# Designing an antibody Fv against a putative Se/S carrier protein

The target is a putative Se/S carrier protein-like domain-containing protein from Lachnospiraceae, and the sequence may represent just one domain.

Target sequence: MREKKEKLVVSFLTTTQAMAAEKYCQSNQIPGRLIPLPSEISAECGIAWCTGLEEEERICQVIQDGGIQATGIHRVYLYE

Starting Fv: VH: EVQLVESGGGLVQPGGSLRLSCAASGFTFRSTFSHWVRQAPGKGLEWVGLIFPYISGTIYDPKFQDRATISADNSKNTAYLQMNSLRAEDTAVYYCARRTLDNIWYWGQGTLVTVSS VL: DIQMTQSPSSLSASVGDRVTITCRASRDINTYLNWYQQKPGKAPKVLIYYTDNLAEGVPSRFSGSGSGTDYTLTISSLQPEDFATYYCLQSLISPKTFGQGTKVEIK

Here is the predicted structure of the unmutated complex.
């Protein structure tokens, strides 16, 4: 039986911003991946960054240091 | 010097709503986290939620998720806590706190919210 | 959610005593543990951040230690102004969670 796990998900203004965030996270050794924007967050299409809950502080710092136009930070249950 | 001043406390009836403010000075508001913490009389500290004002990103303790809203006005260096559907157990001193980049938390003096008929 | 279990809930001590307060997290918090002092009618004041860093202006009789799930605040020689309630806070994962507090009273 697959179980959902709670993840930290960052939404972005544009796909370009999501890709910039991925690059910054990789450069800072922050684990994670790009995913389709979960419907729990928005009915609109989009791309989000998915990472572990323990990365909260680091992901916020990356967003700020990189000047990334994120639109929100969410805790969402997702399948791994 | 860093100063945080909470306001908006007072007496509220059960089922009512309240909006608290936390005005900050001595910080670059957008580059720090703002937290709300409460303390019922004679009880311990309880974290309510945070806002990351840079993007207005919010995270809440699940027990408050359905009735608390944290927001910020970057032009006023002020964070807000909206509490709805208040109950007697929401009676507490509400503190705002700002976390610096080196994880030092500065606290305001607190504002008392009393929920009573 | 990370549960923080603080021990003891209260203690009585004399001036000059060595006091030890512990916090145990329900999972590894990777040194993201702060200690606060609170006196009656006052806001909490940071003593120690990131497990063992003494905040500015805090006397050296305060120290912190720990790793993983187990963390300790020590007051090497208790002074009259140290009678207060002490809280730990884990700040790794939201919701941020406090220990229930340890009240240090004069014997």
């Amino acid at each position: 039986m697959r179980e959902k796990k709670e993840k930290l998900v960052v939404s972005f203004l544009t796909t370009t911003q999501a890709m910039a965030a991925e690059k910054y996270c990789q450069s800072n050794q922050i684990p994670g991946r790009l995913i389709p924007l979960p419907s729990e967050i928005s009915a609109e299409c989009g791309i989000a960054w998915c990472t572990g809950l323990e990365e909260e502080e680091r992901i916020c710092q990356v967003i700020q240091d990189g000047g990334i136009q994120a639109t929100g930070i969410h805790r969402v249950y997702l399948y791994e | 010097e860093v100063q945080l001043v909470e306001s908006g406390g007072g007496l509220v009836q059960p089922g009512g709503s309240l909006r608290l403010s936390c005005a900050a000075s001595g910080f670059t508001f957008r580059s720090t986290f703002s937290h709300w913490v409460r303390q019922a009389p004679g009880k311990g500290l309880e974290w309510v939620g945070l806002i990351f004002p840079y993007i207005s990103g919010t995270i809440y303790d699940p027990k408050f998720q359905d009735r608390a809203t944290i927001s910020a006005d970057n032009s006023k260096n002020t964070a807000y806590l909206q509490m709805n559907s208040l109950r007697a157990e929401d009676t507490a001193v509400y503190y705002c706190a700002r976390r610096t980049l080196d994880n030092i938390w500065y606290w305001g003096q607190g504002t008392l919210v009393t929920v009573s008929s | 959610d990370i549960q923080m279990t603080q021990s003891p809930s209260s203690l009585s001590a004399s001036v000059g005593d060595r006091v030890t307060i512990t916090c145990r997290a329900s999972r590894d918090i990777n040194t993201y543990l702060n200690w606060y002092q609170q006196k009656p009618g006052k806001a909490p004041k940071v003593l120690i951040y990131y497990t063992d860093n003494l905040a500015e202006g805090v006397p050296s009789r305060f120290s912190g230690s720990g790793s993983g799930t187990d963390y300790t605040l020590t007051i090497s020689s208790l002074q009259p102004e140290d009678f207060a309630t002490y809280y730990c806070l884990q700040s790794l994962i939201s919701p941020k969670t406090f220990g229930q507090g340890t009240k240090v009273e004069i014997k």

The site is a helical stretch from Leu53 to Asp65, together with loop residue Ala70 and strand residues Val10, Thr71, Gly72, Ile73 and Arg75. Numbering is sequential along each chain. Binder residues carry VH or VL, and unlabelled residues are the target's.

No binding was measured, so every structure and effect here is a computed prediction. Each design is compared with the parent sequence, the best one so far.

## Design 1

Problem: VH Arg30 grazes Gln64, and VL Ile93 packs against Leu53 and Glu54. What does VH R30P + VL I93S do?

Solution: The predicted effect is negative. VH Pro30 has no stable contact, and VL Ser93 reaches only Leu53. The smaller serine probably covers less surface, though proline may contribute to the loss.

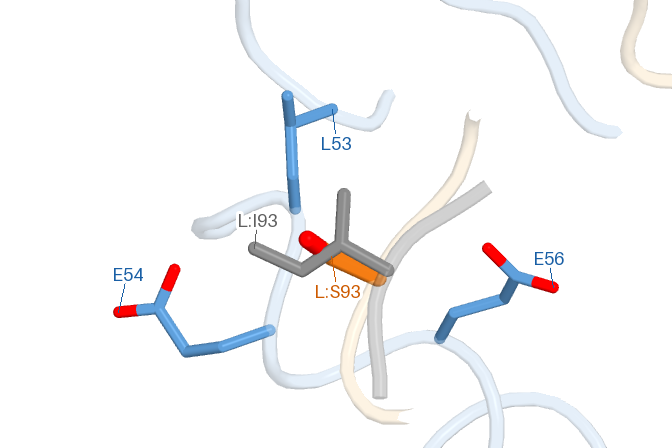
VL I93S beside Leu53, Glu54 and Glu56, with the old side chain gray, the new one orange and target residues blue. Each close-up shows one of several predicted models, with close polar atoms joined by dashes; the text goes by what most predictions agree on, which may be fewer bonds.

## Design 2

Problem: VH Phe33 rests on Cys60, and VH Ile55 on Ala70, Gly72 and Ile73. How does VH F33Y + I55L fare?

Solution: The pair is computed to be unfavorable. VH Tyr33 keeps Cys60, but VH Leu55 trades Gly72 and Ile73 for Ile63, and VH Tyr54 loses its packing. Despite gains elsewhere, leucine's different branching may suit the strand less well.

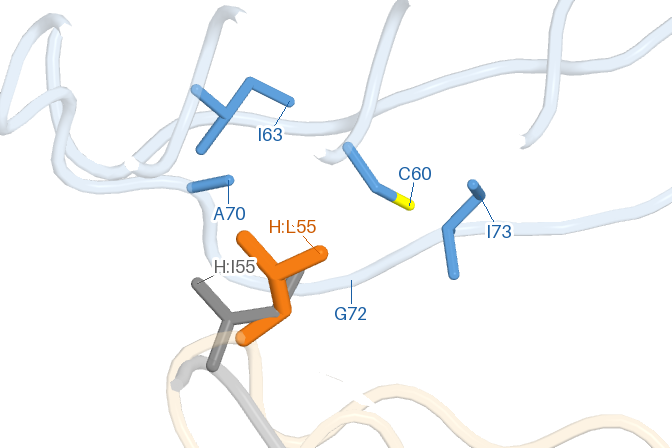
VH I55L among Cys60, Ile63, Ala70, Gly72 and Ile73.

## Design 3

Problem: VH Arg30 brushes Gln64, VH Tyr54 packs on Ile63 and Gln64, VL Leu92 on Glu54, and VL Ile93 on Leu53 and Glu54. What follows from VH R30T + Y54L with VL L92Y + I93H?

Solution: This is expected to hurt badly, and no reliable binding pose emerges. Reshaping both flanks of the site at once may be too disruptive.

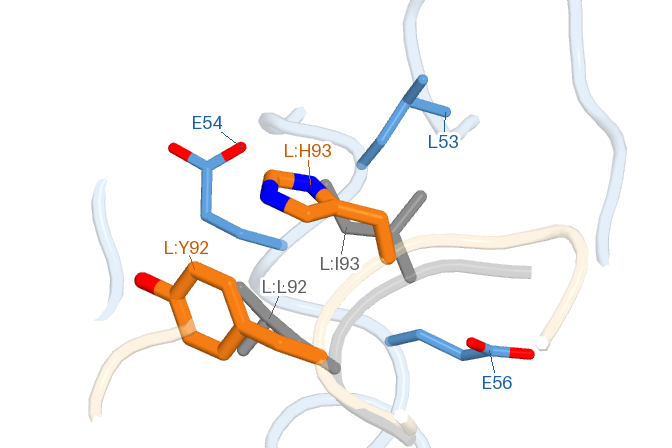
VL L92Y + I93H overlaid on the parent's pose near Leu53, Glu54 and Glu56.

## Design 4

Problem: VL Ser94 hydrogen-bonds to Glu56 and makes backbone hydrogen bonds with Glu56 and Arg75, while VL Pro95 skims Arg75. What about VL S94R + P95V?

Solution: The predicted effect is strongly negative, leaving the placement uncertain. Arginine may be too large for serine's niche, and removing proline may loosen the loop.

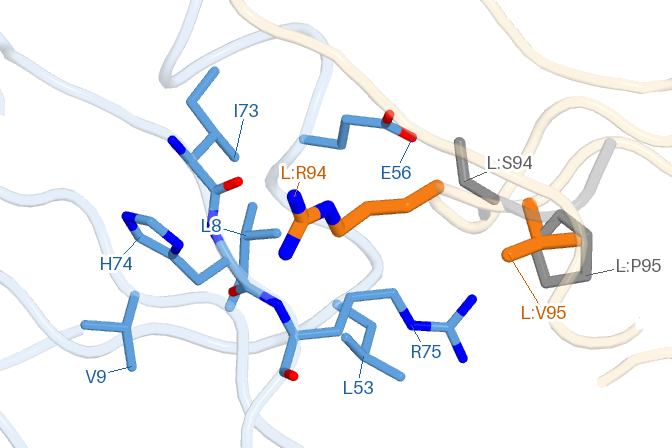
VL S94R + P95V overlaid on the parent's pose near Leu53, Glu56, Ile73 and Arg75.

## Design 5

Problem: VL Tyr32 lightly touches Glu57, as VL Pro95 does Arg75. What happens with VL Y32K + P95D?

Solution: These mutations are expected to hurt. VL Asp95 forms a salt bridge with Arg75, but VL Lys32 finds no steady partner. VL Ser94 loses its backbone hydrogen bond with Glu56, and VL Ile93 leaves Glu54, so the bridge may come at the cost of loop shape.

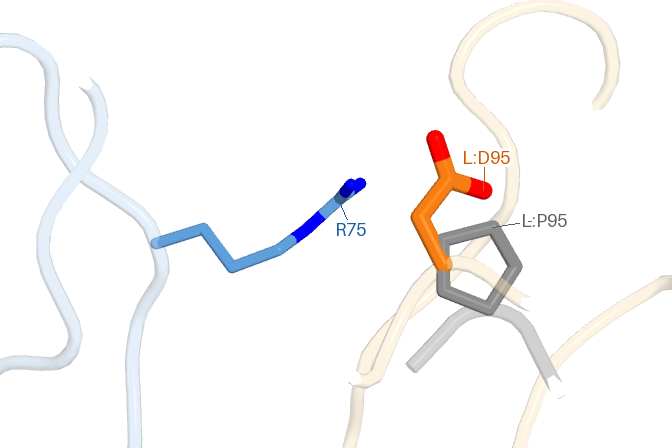
VL P95D beside Arg75.

## Design 6

Problem: VH Phe52 lies against Cys60 and Gln64, and VL Ile93 against Leu53 and Glu54. Where does VH F52Q + VL I93M lead?

Solution: It is computed to be highly unfavorable, with no dependable pose. Polar glutamine plausibly covers Cys60 less well than a ring does, though methionine's share is unknown.

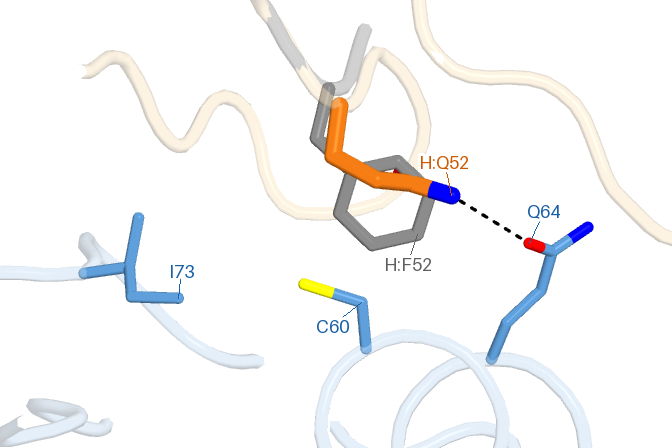
VH F52Q near Cys60, Gln64 and Ile73.

## Design 7

Problem: VH Leu50 grazes Glu56, VH Ile59 packs on it, VL Tyr32 brushes Glu57, and VL Ser94 hydrogen-bonds with Glu56 and Arg75. What is the effect of VH L50A + I59L with VL Y32L + S94Y?

Solution: A large negative effect is predicted, and the complex is poorly defined. As in design 4, bulk at VL 94 is a suspect, but neither design isolates it.

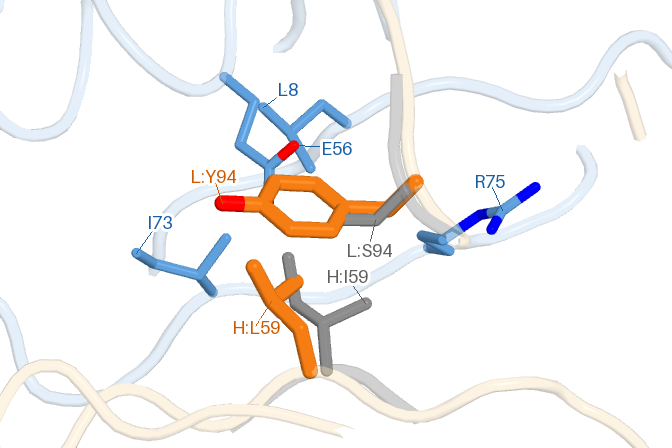
VL S94Y and VH I59L overlaid on the parent's pose near Leu8, Glu56, Ile73 and Arg75.

## Design 8

Problem: VH Ser31 just reaches Gln64, and VH Tyr54 packs on Ile63 and Gln64. How does VH S31H + Y54K compare?

Solution: The computed effect is about neutral, so the parent sequence stays. VH His31 still grazes Gln64, while VH Lys54 only brushes Gln69. New backbone hydrogen bonds, VH Arg99 with Gln64 and VH Leu101 with Gln61, may offset the lost packing.

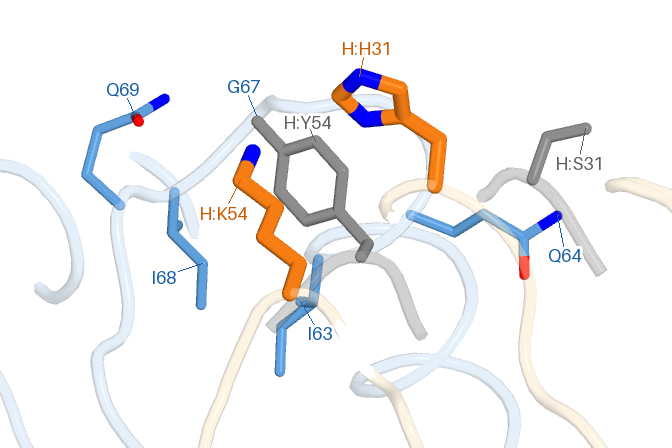
VH Y54K + S31H near Ile63, Gln64 and Gln69.

## Design 9

Problem: VH Ser31 makes glancing contact with Gln64, and VL Pro95 with Arg75. What comes of VH S31T + VL P95Y?

Solution: The pair is expected to hurt severely and yields no trustworthy pose. Such faint contacts do not explain this, although the proline may matter for loop shape.

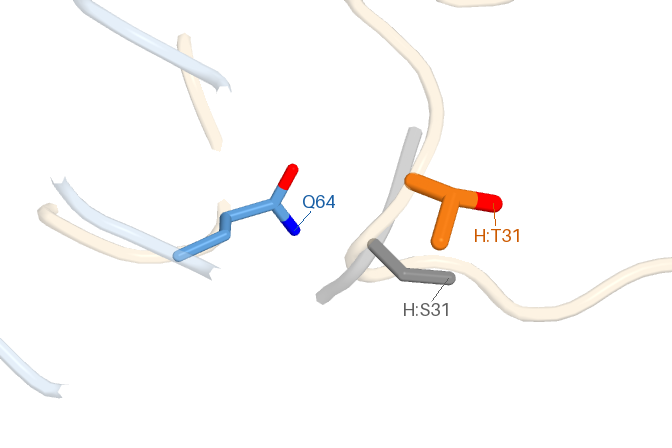
VH S31T beside Gln64.

## Design 10

Problem: VH Phe33 packs on Cys60 and VH Leu101 grazes Gln61, while VH Ser56 and VL Ala55 have no steady contact. What does VH F33K + S56P + L101Q with VL A55E do?

Solution: The combination is computed to be favorable and becomes the parent sequence. VH Lys33 forms salt bridges with Glu56 and Glu57. VH Pro56 packs on Thr71 and Gly72, and its backbone hydrogen-bonds to that of Ile73. VH Gln101 settles against Gln61, while VL Glu55 remains unengaged. Charge pairing and a better fit along the strand probably help, but no mutation can take sole credit.

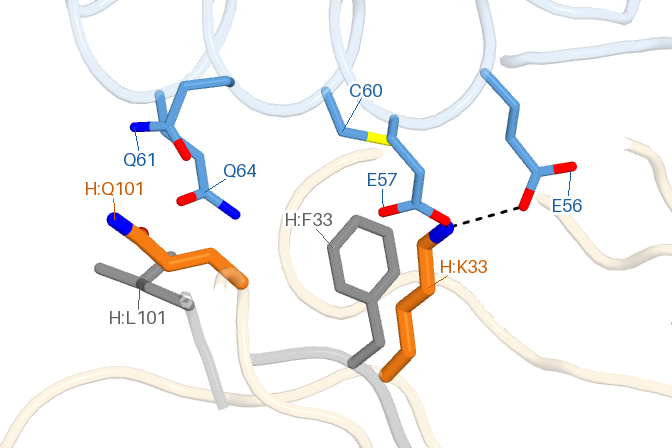
VH F33K + L101Q near Glu56, Glu57, Cys60, Gln61 and Gln64.

## Design 11

Problem: VH Ile55 now packs on Ile63, Ala70, Gly72 and Ile73, and VL Lys96 pairs with Glu56 and Glu57. How does VH I55A + VL K96R fare?

Solution: The predicted effect is sharply negative, with no clear pose. Alanine probably underfills the hydrophobic patch, and arginine may not fit where lysine does.

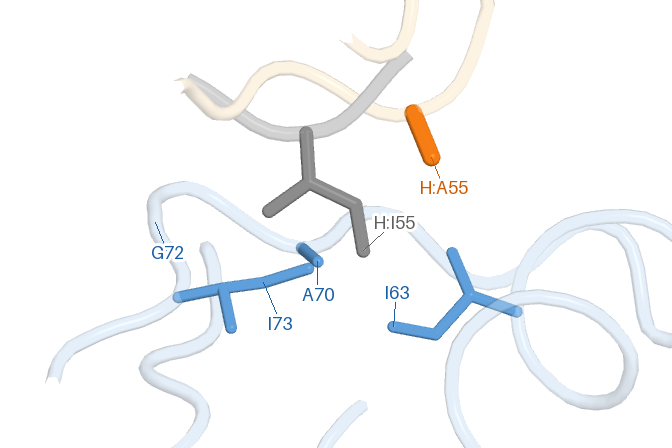
VH I55A among Ile63, Ala70, Gly72 and Ile73.

## Design 12

Problem: VH Lys33 bridges Glu56 and Glu57, and VH Pro56 lies along Thr71, Gly72 and Ile73. What about VH K33R + P56R?

Solution: This is computed to be unfavorable. VH Arg33 pairs only with Glu57, and VH Arg56 loses steady contact with the strand. Side-chain shape seems to matter here as well as charge.

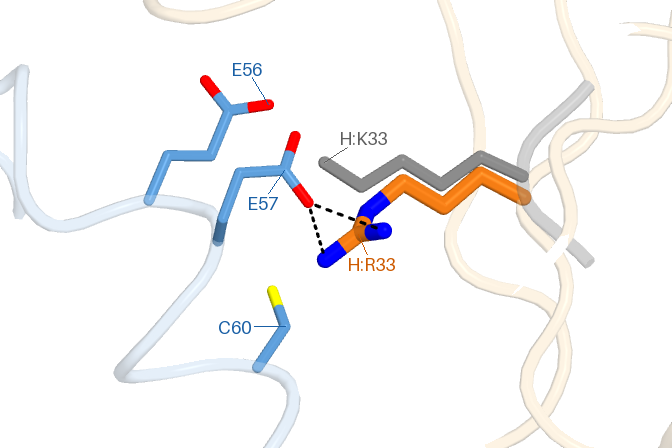
VH K33R near Glu56, Glu57 and Cys60.

## Design 13

Problem: VH Leu50 skims Glu56, VH Tyr54 packs on Gln64, VH Ile55 on the patch around Ile63 and Ile73, and VL Leu92 on Glu54. What follows from VH L50H + Y54K + I55E with VL L92H?

Solution: The set is expected to hurt greatly, and its docking is unresolved. VH Y54K is tolerated in design 8, so a charged glutamate against the hydrophobic patch is a likelier cause.

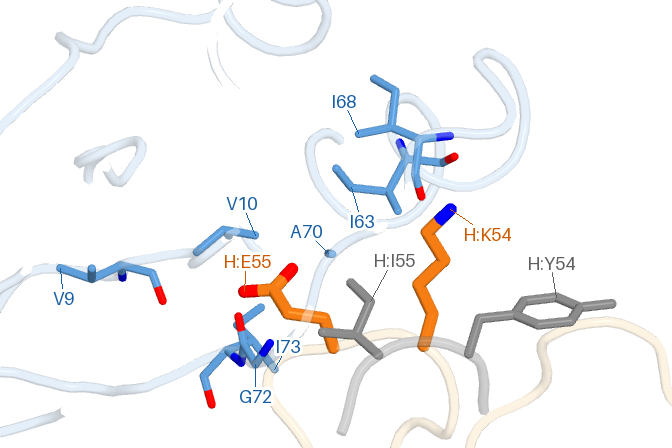
VH I55E + Y54K overlaid on the parent's pose near Val10, Ile63, Ala70 and Ile73.

## Design 14

Problem: VH Leu50 brushes Glu56, and VH Phe52 covers Glu56, Cys60 and Ile73. What happens with VH L50N + F52K?

Solution: The computed effect is very unfavorable, and no convincing pose remains. Together with design 6, this suggests that VH 52 needs a nonpolar surface, even next to an acid.

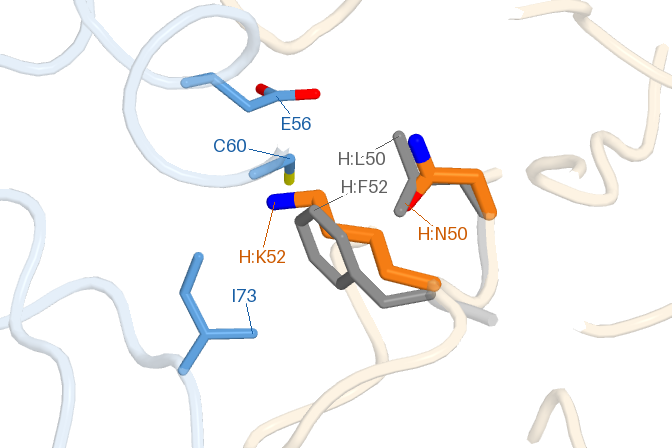
VH F52K + L50N overlaid on the parent's pose near Glu56, Cys60 and Ile73.

## Design 15

Problem: VH Tyr54 packs on Gln64, and VH Arg99 packs and forms a salt bridge with Glu57. How does VH Y54F + R99Q compare?

Solution: The predicted effect is positive, and both mutations join the parent sequence. VH Phe54 keeps Gln64, so the hydroxyl appears dispensable, and VH Gln99 hydrogen-bonds to Glu57. With VH Lys33 and VL Lys96 already serving that acid, a neutral partner may ease the crowding of positive charge.

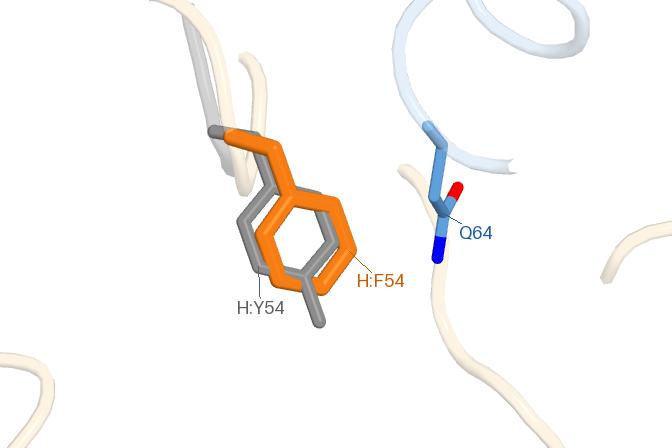
VH Y54F beside Gln64.

## Design 16

Problem: VH Gln99 hydrogen-bonds to Glu57, VH Gln101 packs on Gln61, VL Leu92 on Glu54, and VL Lys96 pairs with Glu56 and Glu57. Where does VH Q99R + Q101T with VL L92E + K96R lead?

Solution: It is computed to be strongly unfavorable, without a reliable pose. VL Glu92 may repel Glu54, and VL K96R, shared with design 11, is also suspect.

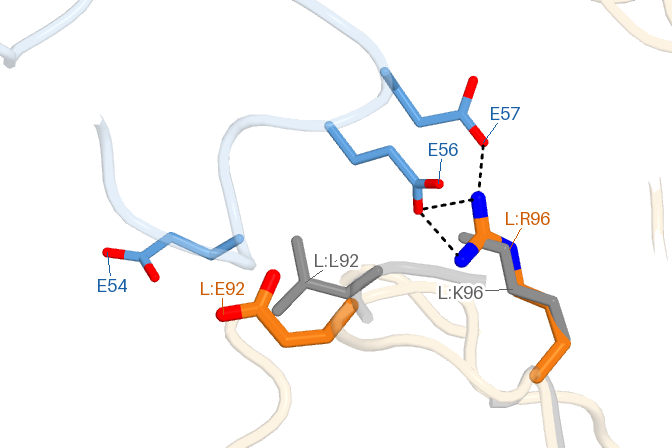
VL K96R + L92E near Glu54, Glu56 and Glu57.

## Design 17

Problem: VH Arg30 now forms a salt bridge with Asp65, VH Ser31 grazes Gln64, VH Gly57 skims Ile73, and VL Leu92 packs on Glu54. What comes of VH R30K + S31V + G57Q with VL L92F?

Solution: These mutations are expected to hurt heavily, leaving the binding mode uncertain. The contacts single out no cause, though replacing glycine could strain the loop beside the strand.

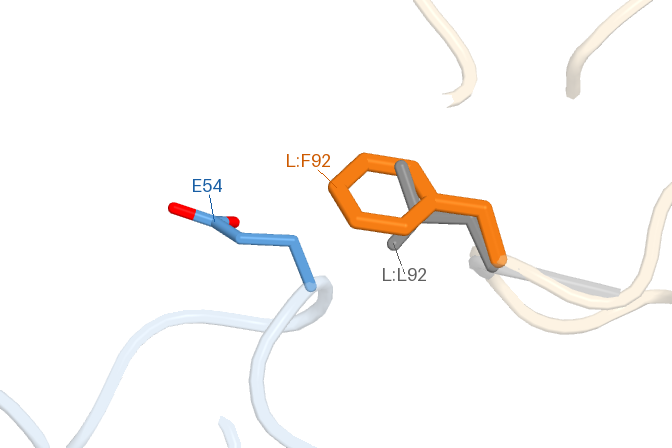
VL L92F overlaid on the parent's pose beside Glu54.

## Design 18

Problem: VH Pro53 lightly touches Gln64, and VL Leu92 packs on Glu54. What does VH P53L + VL L92R do?

Solution: The pair is expected to help and is carried forward. VL Arg92 packs on Glu54, whose charge it may complement, although no salt bridge is seen. VH Leu53 has no steady contact but may reshape its loop, since VH Phe54 gains Cys60 while VH Ile55 leaves Ile63.

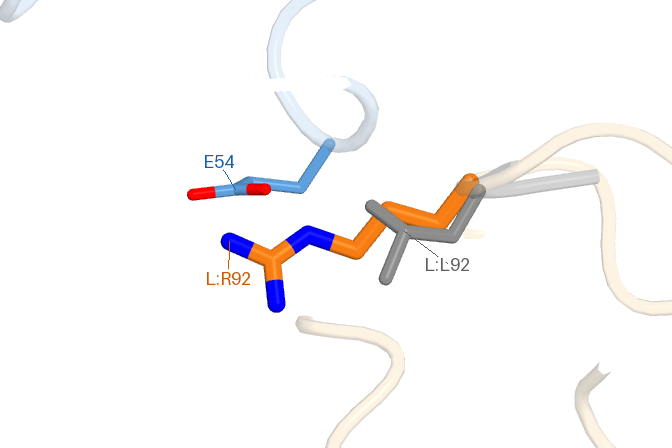
VL L92R beside Glu54.

## What this target wants from a binder

Design 18 is the best overall, with a confidently modelled interface, and is computed to be far more favorable than the start. It carries VH F33K + P53L + Y54F + S56P + R99Q + L101Q and VL A55E + L92R.

Final Fv: VH: EVQLVESGGGLVQPGGSLRLSCAASGFTFRSTKSHWVRQAPGKGLEWVGLIFLFIPGTIYDPKFQDRATISADNSKNTAYLQMNSLRAEDTAVYYCARQTQDNIWYWGQGTLVTVSS VL: DIQMTQSPSSLSASVGDRVTITCRASRDINTYLNWYQQKPGKAPKVLIYYTDNLEEGVPSRFSGSGSGTDYTLTISSLQPEDFATYYCLQSRISPKTFGQGTKVEIK

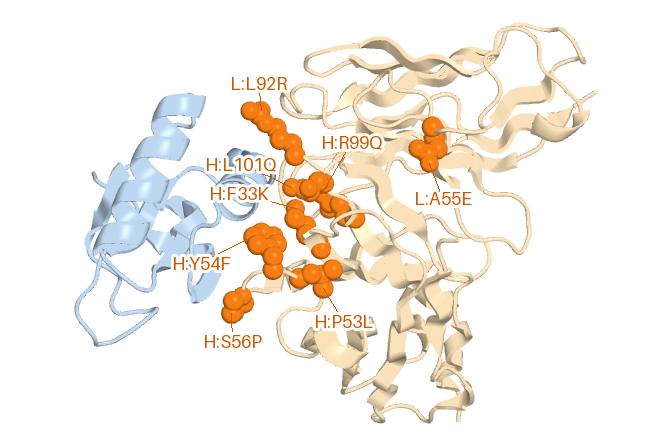
The final complex, with the target pale blue, the binder pale orange and side chains that differ from the start as orange spheres.

At the acidic center, the predictions favor lysines at VH 33 and VL 96 for Glu56 and Glu57, supported by hydrogen bonds from VH Gln99 to Glu57 and from the small VL Ser94 to Glu56. Farther along the helix, VH Arg30 and VH Gln101 meet Asp65. At its other end, VL Arg92 and VL Ile93 cover Glu54 and Leu53.

Between helix and strand, the predictions favor nonpolar side chains: phenylalanines at VH 52 and VH 54 around Cys60, VH Ile55 against Ala70, Gly72 and Ile73, and VH Pro56 where the backbones pair.

They disfavor polar replacements at VH 52, small or charged residues at VH 55, bulk at VL 94, loss of VL Pro95, and arginine in place of either central lysine. Because every design changes several residues together, these preferences remain inferences.